The starting design is a nanobody (VHH) set against a DUF3783 domain-containing protein from Lachnospiraceae. Every structure and effect on binding described here comes from computation, not experiment. Residues are numbered sequentially along each chain, without an antibody numbering scheme.

Target: MEKKILYIHRKDVDKVNKVRGVAIIRKIRLLSAPEEEILSLPEDAELLKFIGFSPKEVGEFLTDLKKLGIRVDLKCMETEHNRDWSLLQLYKELEEEHQYMTARRQEQQNEENPS

Starting design: QVQLVESGGGLVQAGGSLRLSCAASGNIADFRFAGWYRQTPGSQRELVATIGIRAGNFAGNTNYVDSVKGRFTISGDNAKNTVYLQMSSLKPEDTAVYYCNLLRTLLPISGNYYYWGQGTQVTVSS

A model of the two together, with the target as the first chain:
Amino acid sequence: MEKKILYIHRKDVDKVNKVRGVAIIRKIRLLSAPEEEILSLPEDAELLKFIGFSPKEVGEFLTDLKKLGIRVDLKCMETEHNRDWSLLQLYKELEEEHQYMTARRQEQQNEENPS
Amino acid sequence: QVQLVESGGGLVQAGGSLRLSCAASGNIADFRFAGWYRQTPGSQRELVATIGIRAGNFAGNTNYVDSVKGRFTISGDNAKNTVYLQMSSLKPEDTAVYYCNLLRTLLPISGNYYYWGQGTQVTVSS
């Protein structure tokens, strides 16, 4: 399956260029989204969607981004479950998942260091 | 840990109906999706249907593979911590072992994010 990404950052053009550069070097196709859907997101929205990647390939791509000092909090793989979601719905689901994961880390830290 | 137990499989004639159940023991609040998959010998598991989980409750976000749309319905019972697959208008090609699963994340990069039941056999005779 051909590997593709959808990467959106509404504000940071330099970051967009760097993420796209990694994709181009790895021969990953760049997808776009309709402008009206992008404009429905918050002004500082950022997200990364992987299509056709194996788990190992996702890890390698994220490692390349980390080497450039790039971190993307809201990320997913395309599945049969989320394929038909609008961009806004995808963003909201990623935001909710991120909030859950952050809250769980806080709870685990409190249990390990209760003082 | 969460454990999943499927039931409701069996032998049915083509055109018939079955209702599969998947009872989850334990806390499912950390999971994002429940789903039904099926597998025939020599093939990979195939997604059949999914339903979203929000704060430990089965949500109304459902999705189906095209071959079962209009025939199968996924649903959940929050009080029983159970997800169902109502199958109707069954065809011989629906014959498979059906597995339920829970998926923890939108970025499922390891098997630690997928939890599987043991499966239940559905056999549709012509």

The binder's CDR3 lies between a target strand (K75 to M77) and a helix carrying E93, L94 and E97. From CDR1 and CDR2, R32 and R54 form salt bridges with that helix's glutamates, while D30 pairs with target R104. Binder F33 and T50 meet target H81 in a nearby loop. All substitutions below are in the binder.

## Positions 54 and 106

Any binding penalty from R54->N with L106->M?

Result: Yes, a penalty is predicted.

R54 had formed salt bridges with target E93 and E96, and L106 had nestled against target W85, L94 and E97. The variant cannot be placed reliably, so its new contacts are unknown. Losing either the charge or leucine's branched shape could be responsible.

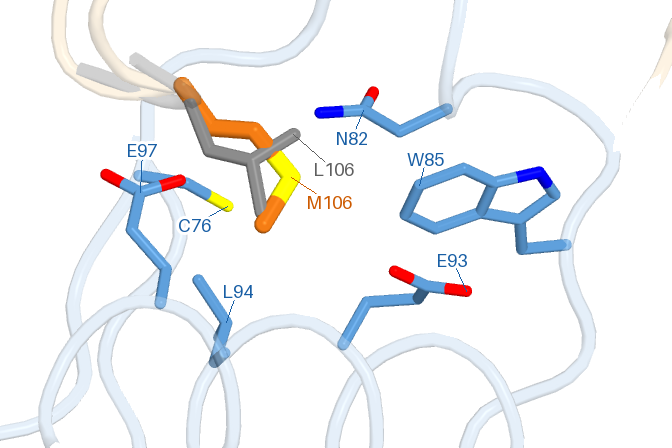
L106->M near target W85, L94 and E97, with the old side chain gray, the new one orange and target residues blue. These views use one predicted model apiece and draw its polar contacts as dashes; the text counts only contacts that most of the models share.

## Positions 29, 32 and 33

After A29->M, R32->W and F33->Y, how well does this binder bind?

Result: Probably far better than before, and this becomes the running best.

In CDR1, M29 reaches target R104 and makes a backbone hydrogen bond to target Y100, which alanine only grazed. W32 gives up arginine's salt bridges but lies across target E96, E97 and Y100 and hydrogen-bonds to E93. Y33 keeps target H81 and adds its own hydrogen bond to E93.

Aromatic rings with polar groups plausibly suit this helix, covering the glutamates' carbon stems while satisfying a carboxylate. The pose also shifts, and no single substitution can take the credit.

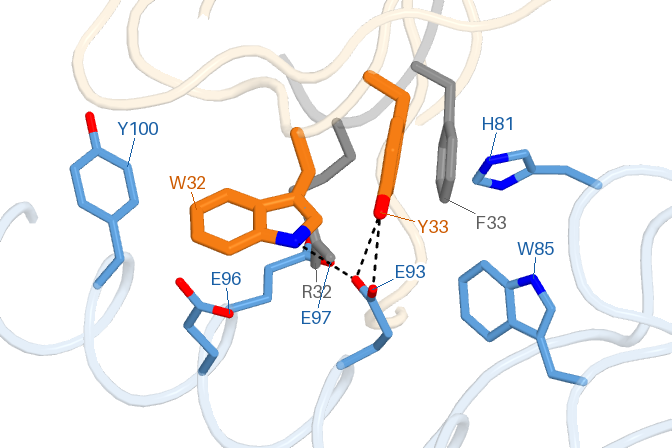
R32->W and F33->Y with target H81, E93, E96, E97 and Y100.

## Positions 31 and 107

Is the interaction with the target likely to be reinforced by F31->Y and L107->R?

Result: No, it is likely undermined.

L107 had rested against target F50, K75, C76 and M77, with a backbone hydrogen bond to K75. Arginine instead bonds to target D73's backbone and brings its positive charge near K75, probably a poor trade. Y31 finds no lasting contact, and the pose shifts, pulling M29 off target Y100 and R104.

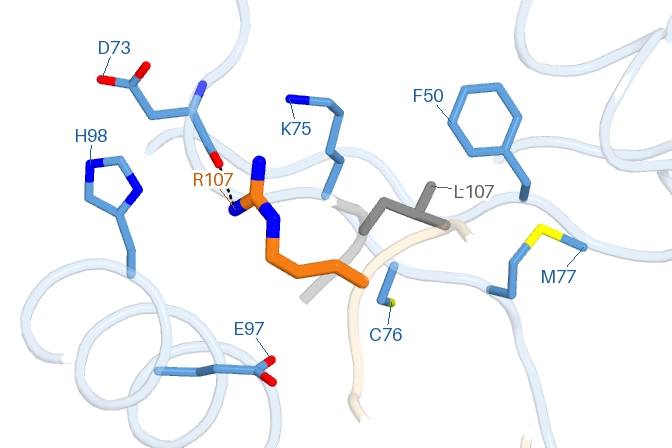
L107->R with target F50, D73, K75 and M77.

## Positions 27, 106 and 113

Do N27->I, L106->Y and Y113->W bring about stronger binding than that of the running best?

Result: No, predicted binding weakens sharply.

No dependable pose emerges. N27 had only brushed target R104, and Y113 had touched target M77. L106 was surrounded by target L74, L94, E97 and H98, so crowding by tyrosine is one possible cause.

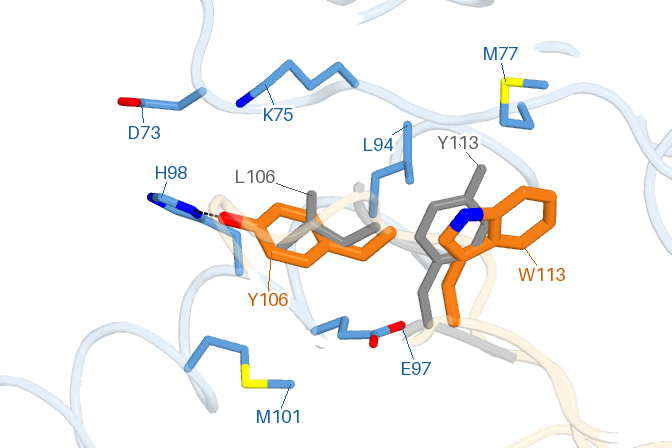
L106->Y and Y113->W near target M77, L94, E97 and H98.

## Positions 31 and 50

Does binding survive F31->I and T50->F intact?

Result: No, it is expected to weaken greatly.

F31 had hardly reached target M101, while CDR2's T50 sat against target H81. Phenylalanine may be too bulky there, or isoleucine may disturb CDR1. Without a trustworthy pose, the cause stays open.

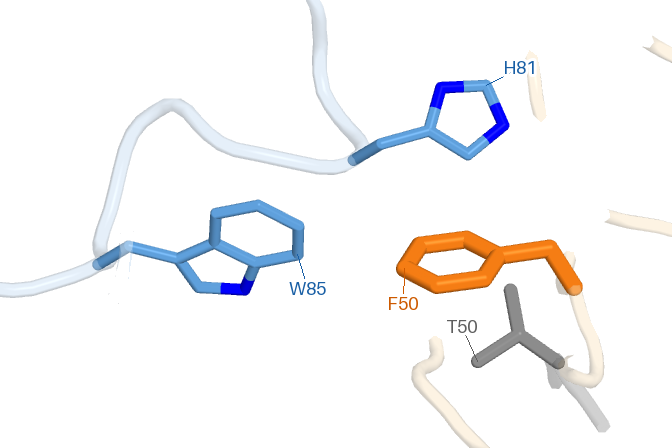
T50->F beside target H81 and W85.

## Positions 32 and 107

True or false: W32->R with L107->F makes the binder a weaker binder of the target.

Result: True, it is predicted to become much weaker.

R32 forms salt bridges with target E93, E96 and E97 but loses tryptophan's contact with Y100. F107 reaches further, to target V58 and L62, yet drops the backbone bond to K75. The pose shifts, and M29 and D30 no longer lie against target R104. The added salt bridges and nonpolar contacts apparently cannot compensate.

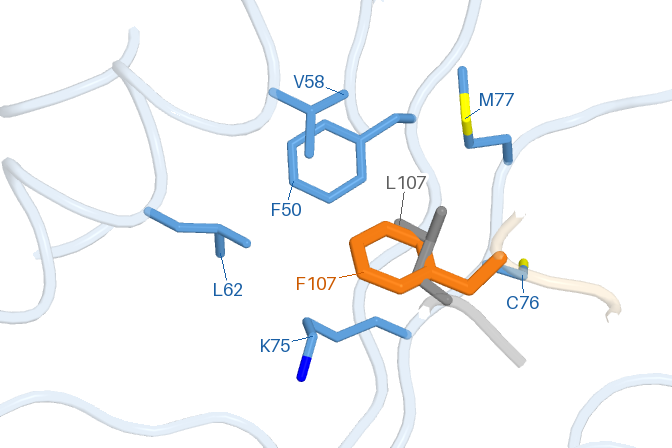
L107->F with target F50, V58, L62 and K75.

## Positions 103 and 108

Any binding penalty from L103->F with P108->Y?

Result: None; the prediction is a bonus, making this the running best.

In CDR3, F103 meets target H81 as leucine did, now offering a flat ring to the histidine. Y108 reaches target M101, whereas proline had no steady partner, though binder Y113 loses target M77. Either substitution could be helping.

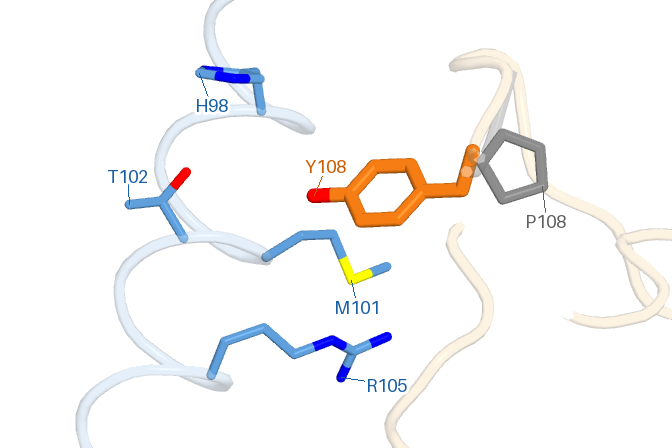
P108->Y near target H98, M101 and R105.

## Positions 32, 103 and 106

After W32->L, F103->H and L106->I, how well does this binder bind?

Result: Probably far less well than before.

L32 retains target E97 and Y100 but loses E96, and H103 stays against target H81. I106 trades target L74 and H98 for W85 and E93, while framework L47 loses target E80. Less coverage of the helix and a reseated CDR3 may both contribute.

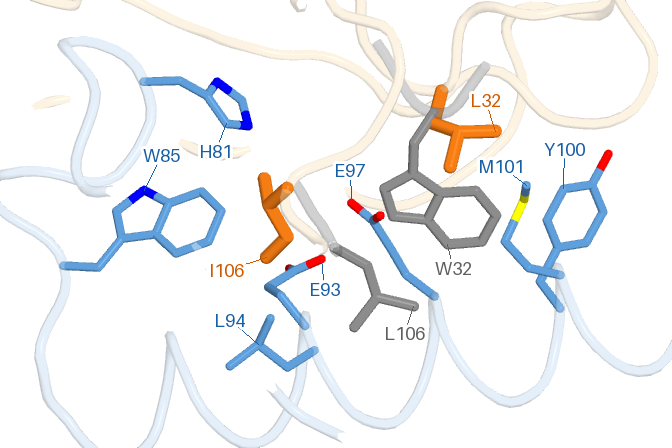
L106->I and W32->L with target W85, E93, L94, E97 and Y100.

## Positions 33, 55 and 106

Is the interaction likely to be reinforced by Y33->K, A55->P and L106->S?

Result: No, it is likely to be badly undermined.

This variant has no credible placement. Lysine removes the ring that linked target H81 and E93, and serine probably leaves leucine's niche by target L74 and L94 underfilled. Proline may also constrain CDR2, where A55 just skimmed target Y100.

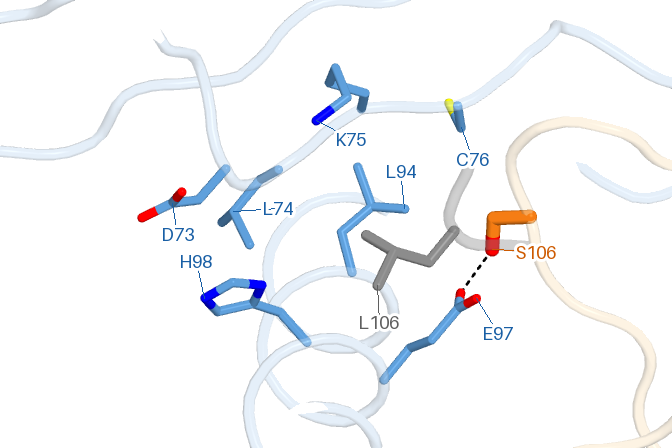
L106->S with target L74, L94, E97 and H98.

## Position 105

Does T105->V bring about stronger binding than that of the running best?

Result: Yes, stronger binding is predicted, and V105 is carried forward.

Valine swaps threonine's hydroxyl for a methyl group. It keeps the contact with target W85 and the backbone bond to E97, though not the contact with L94, and binder Y33 settles against target E93. The hydroxyl had no target partner in the preceding best design, so a nonpolar group of similar size plausibly sits more comfortably beside the tryptophan.

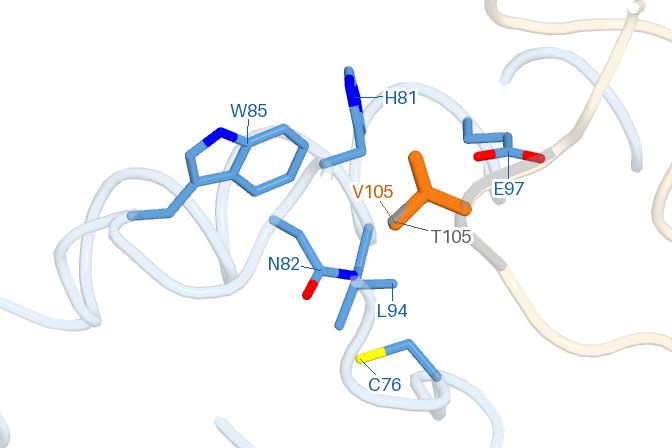
T105->V with target W85, L94 and E97.

## Position 104

Does binding survive the binder's R104->N intact?

Result: Yes, it is computed to stay about the same, so the running best stands.

Arginine had only glanced off target E97, whereas asparagine rests against it and forms a hydrogen bond. Such a bond may merely replace one with water.

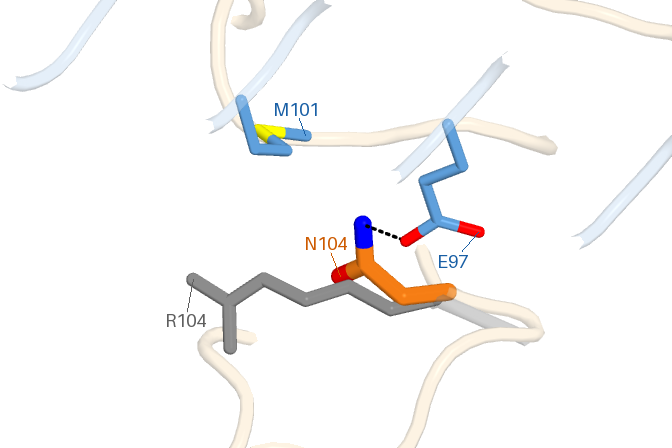
Binder R104->N with target E97 and M101.

## Asparagine at 108

True or false: Y108->N weakens binding to the target.

Result: False; predicted binding barely shifts, and Y108 stays.

Asparagine loses the contact with target M101, which binder R104 picks up. The ring thus looks dispensable, suggesting that the earlier gain owed more to F103 or to removing proline.

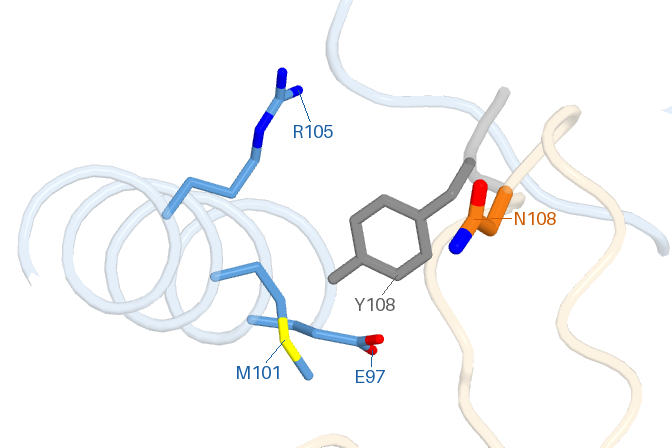
Y108->N near target E97, M101 and R105.

## Phenylalanine at 108

Any binding penalty from Y108->F?

Result: None is predicted, and no bonus either, so tyrosine remains.

Phenylalanine keeps target M101 and adds target R105. With tyrosine, asparagine and phenylalanine faring alike, this position appears tolerant.

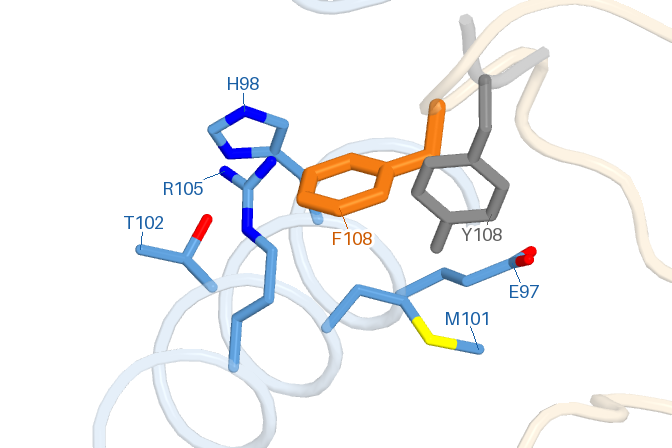
Y108->F with target M101 and R105.

## Positions 105 and 107

After V105->F and L107->M, how well does this binder bind?

Result: Probably much less well than before.

F105 keeps target W85 and extends to H81, while binder Y33 loses its close fit against H81 and E93. M107 still bonds to the target strand but exchanges F50 for V58. The larger ring may be displacing Y33, although methionine could share the blame.

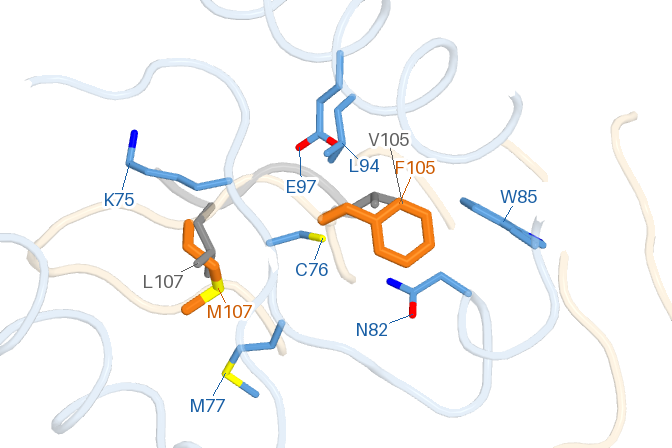
V105->F and L107->M with target K75, M77, W85 and E97.

## Positions 32 and 107 with the altered CDR3

Is the interaction likely to be reinforced by W32->R and L107->F, now alongside F103, V105 and Y108?

Result: No, it is likely undermined.

This time F107 keeps the backbone bond to target K75 and adds P55, V58 and L62, but loses F50. R32 pairs with target E93 while giving up E96 and Y100, and binder R54 loses its own bridge to E93. The arginines may be competing for that glutamate.

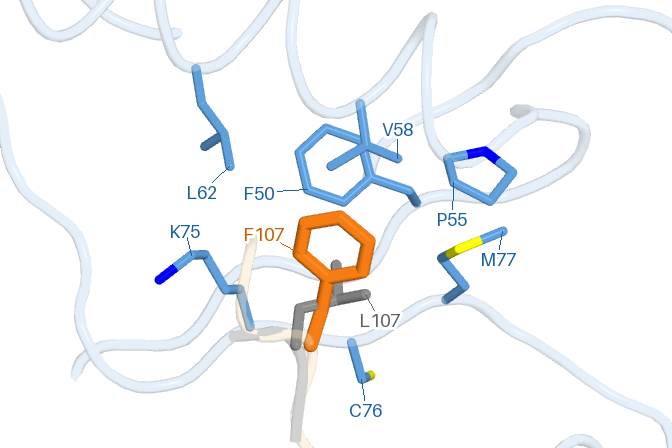
L107->F with target F50, P55, V58, L62 and K75.

## The resulting design

The overall best carries A29->M, R32->W, F33->Y, L103->F, T105->V and P108->Y. It is predicted to bind far better than the start, with a confidently modelled interface.

Final design: QVQLVESGGGLVQAGGSLRLSCAASGNIMDFWYAGWYRQTPGSQRELVATIGIRAGNFAGNTNYVDSVKGRFTISGDNAKNTVYLQMSSLKPEDTAVYYCNLFRVLLYISGNYYYWGQGTQVTVSS

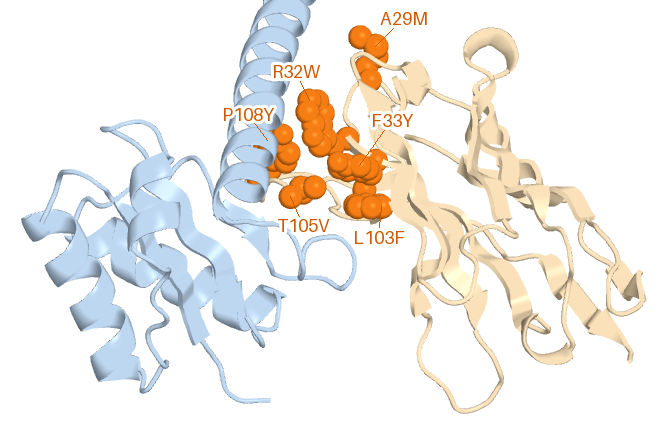
The final complex, with the target pale blue, the binder pale orange and side chains that differ from the start as orange spheres.

## What this target wants

Along the target's helix, the predictions favor aromatics that can also hydrogen-bond: binder W32 across E96, E97 and Y100, and Y33 between H81 and E93. Binder M29 and D30 engage target R104, and R54 retains a salt bridge to E93. Around target H81, the favored arrangement has phenylalanine at binder 103 and a small threonine at 50.

In CDR3, they favor compact nonpolar side chains: V105 against target W85, L106 among target L74, L94 and H98, and L107 against target F50 and the K75 to M77 strand. Binder positions 104 and 108 accept the alternatives tried.

The predictions argue against replacing W32 or either leucine, placing a positive charge beside target K75, or putting large rings at binder 50 or 105. Those warnings all come from combined substitutions, so each is less certain than the isolated preference for valine over threonine at 105.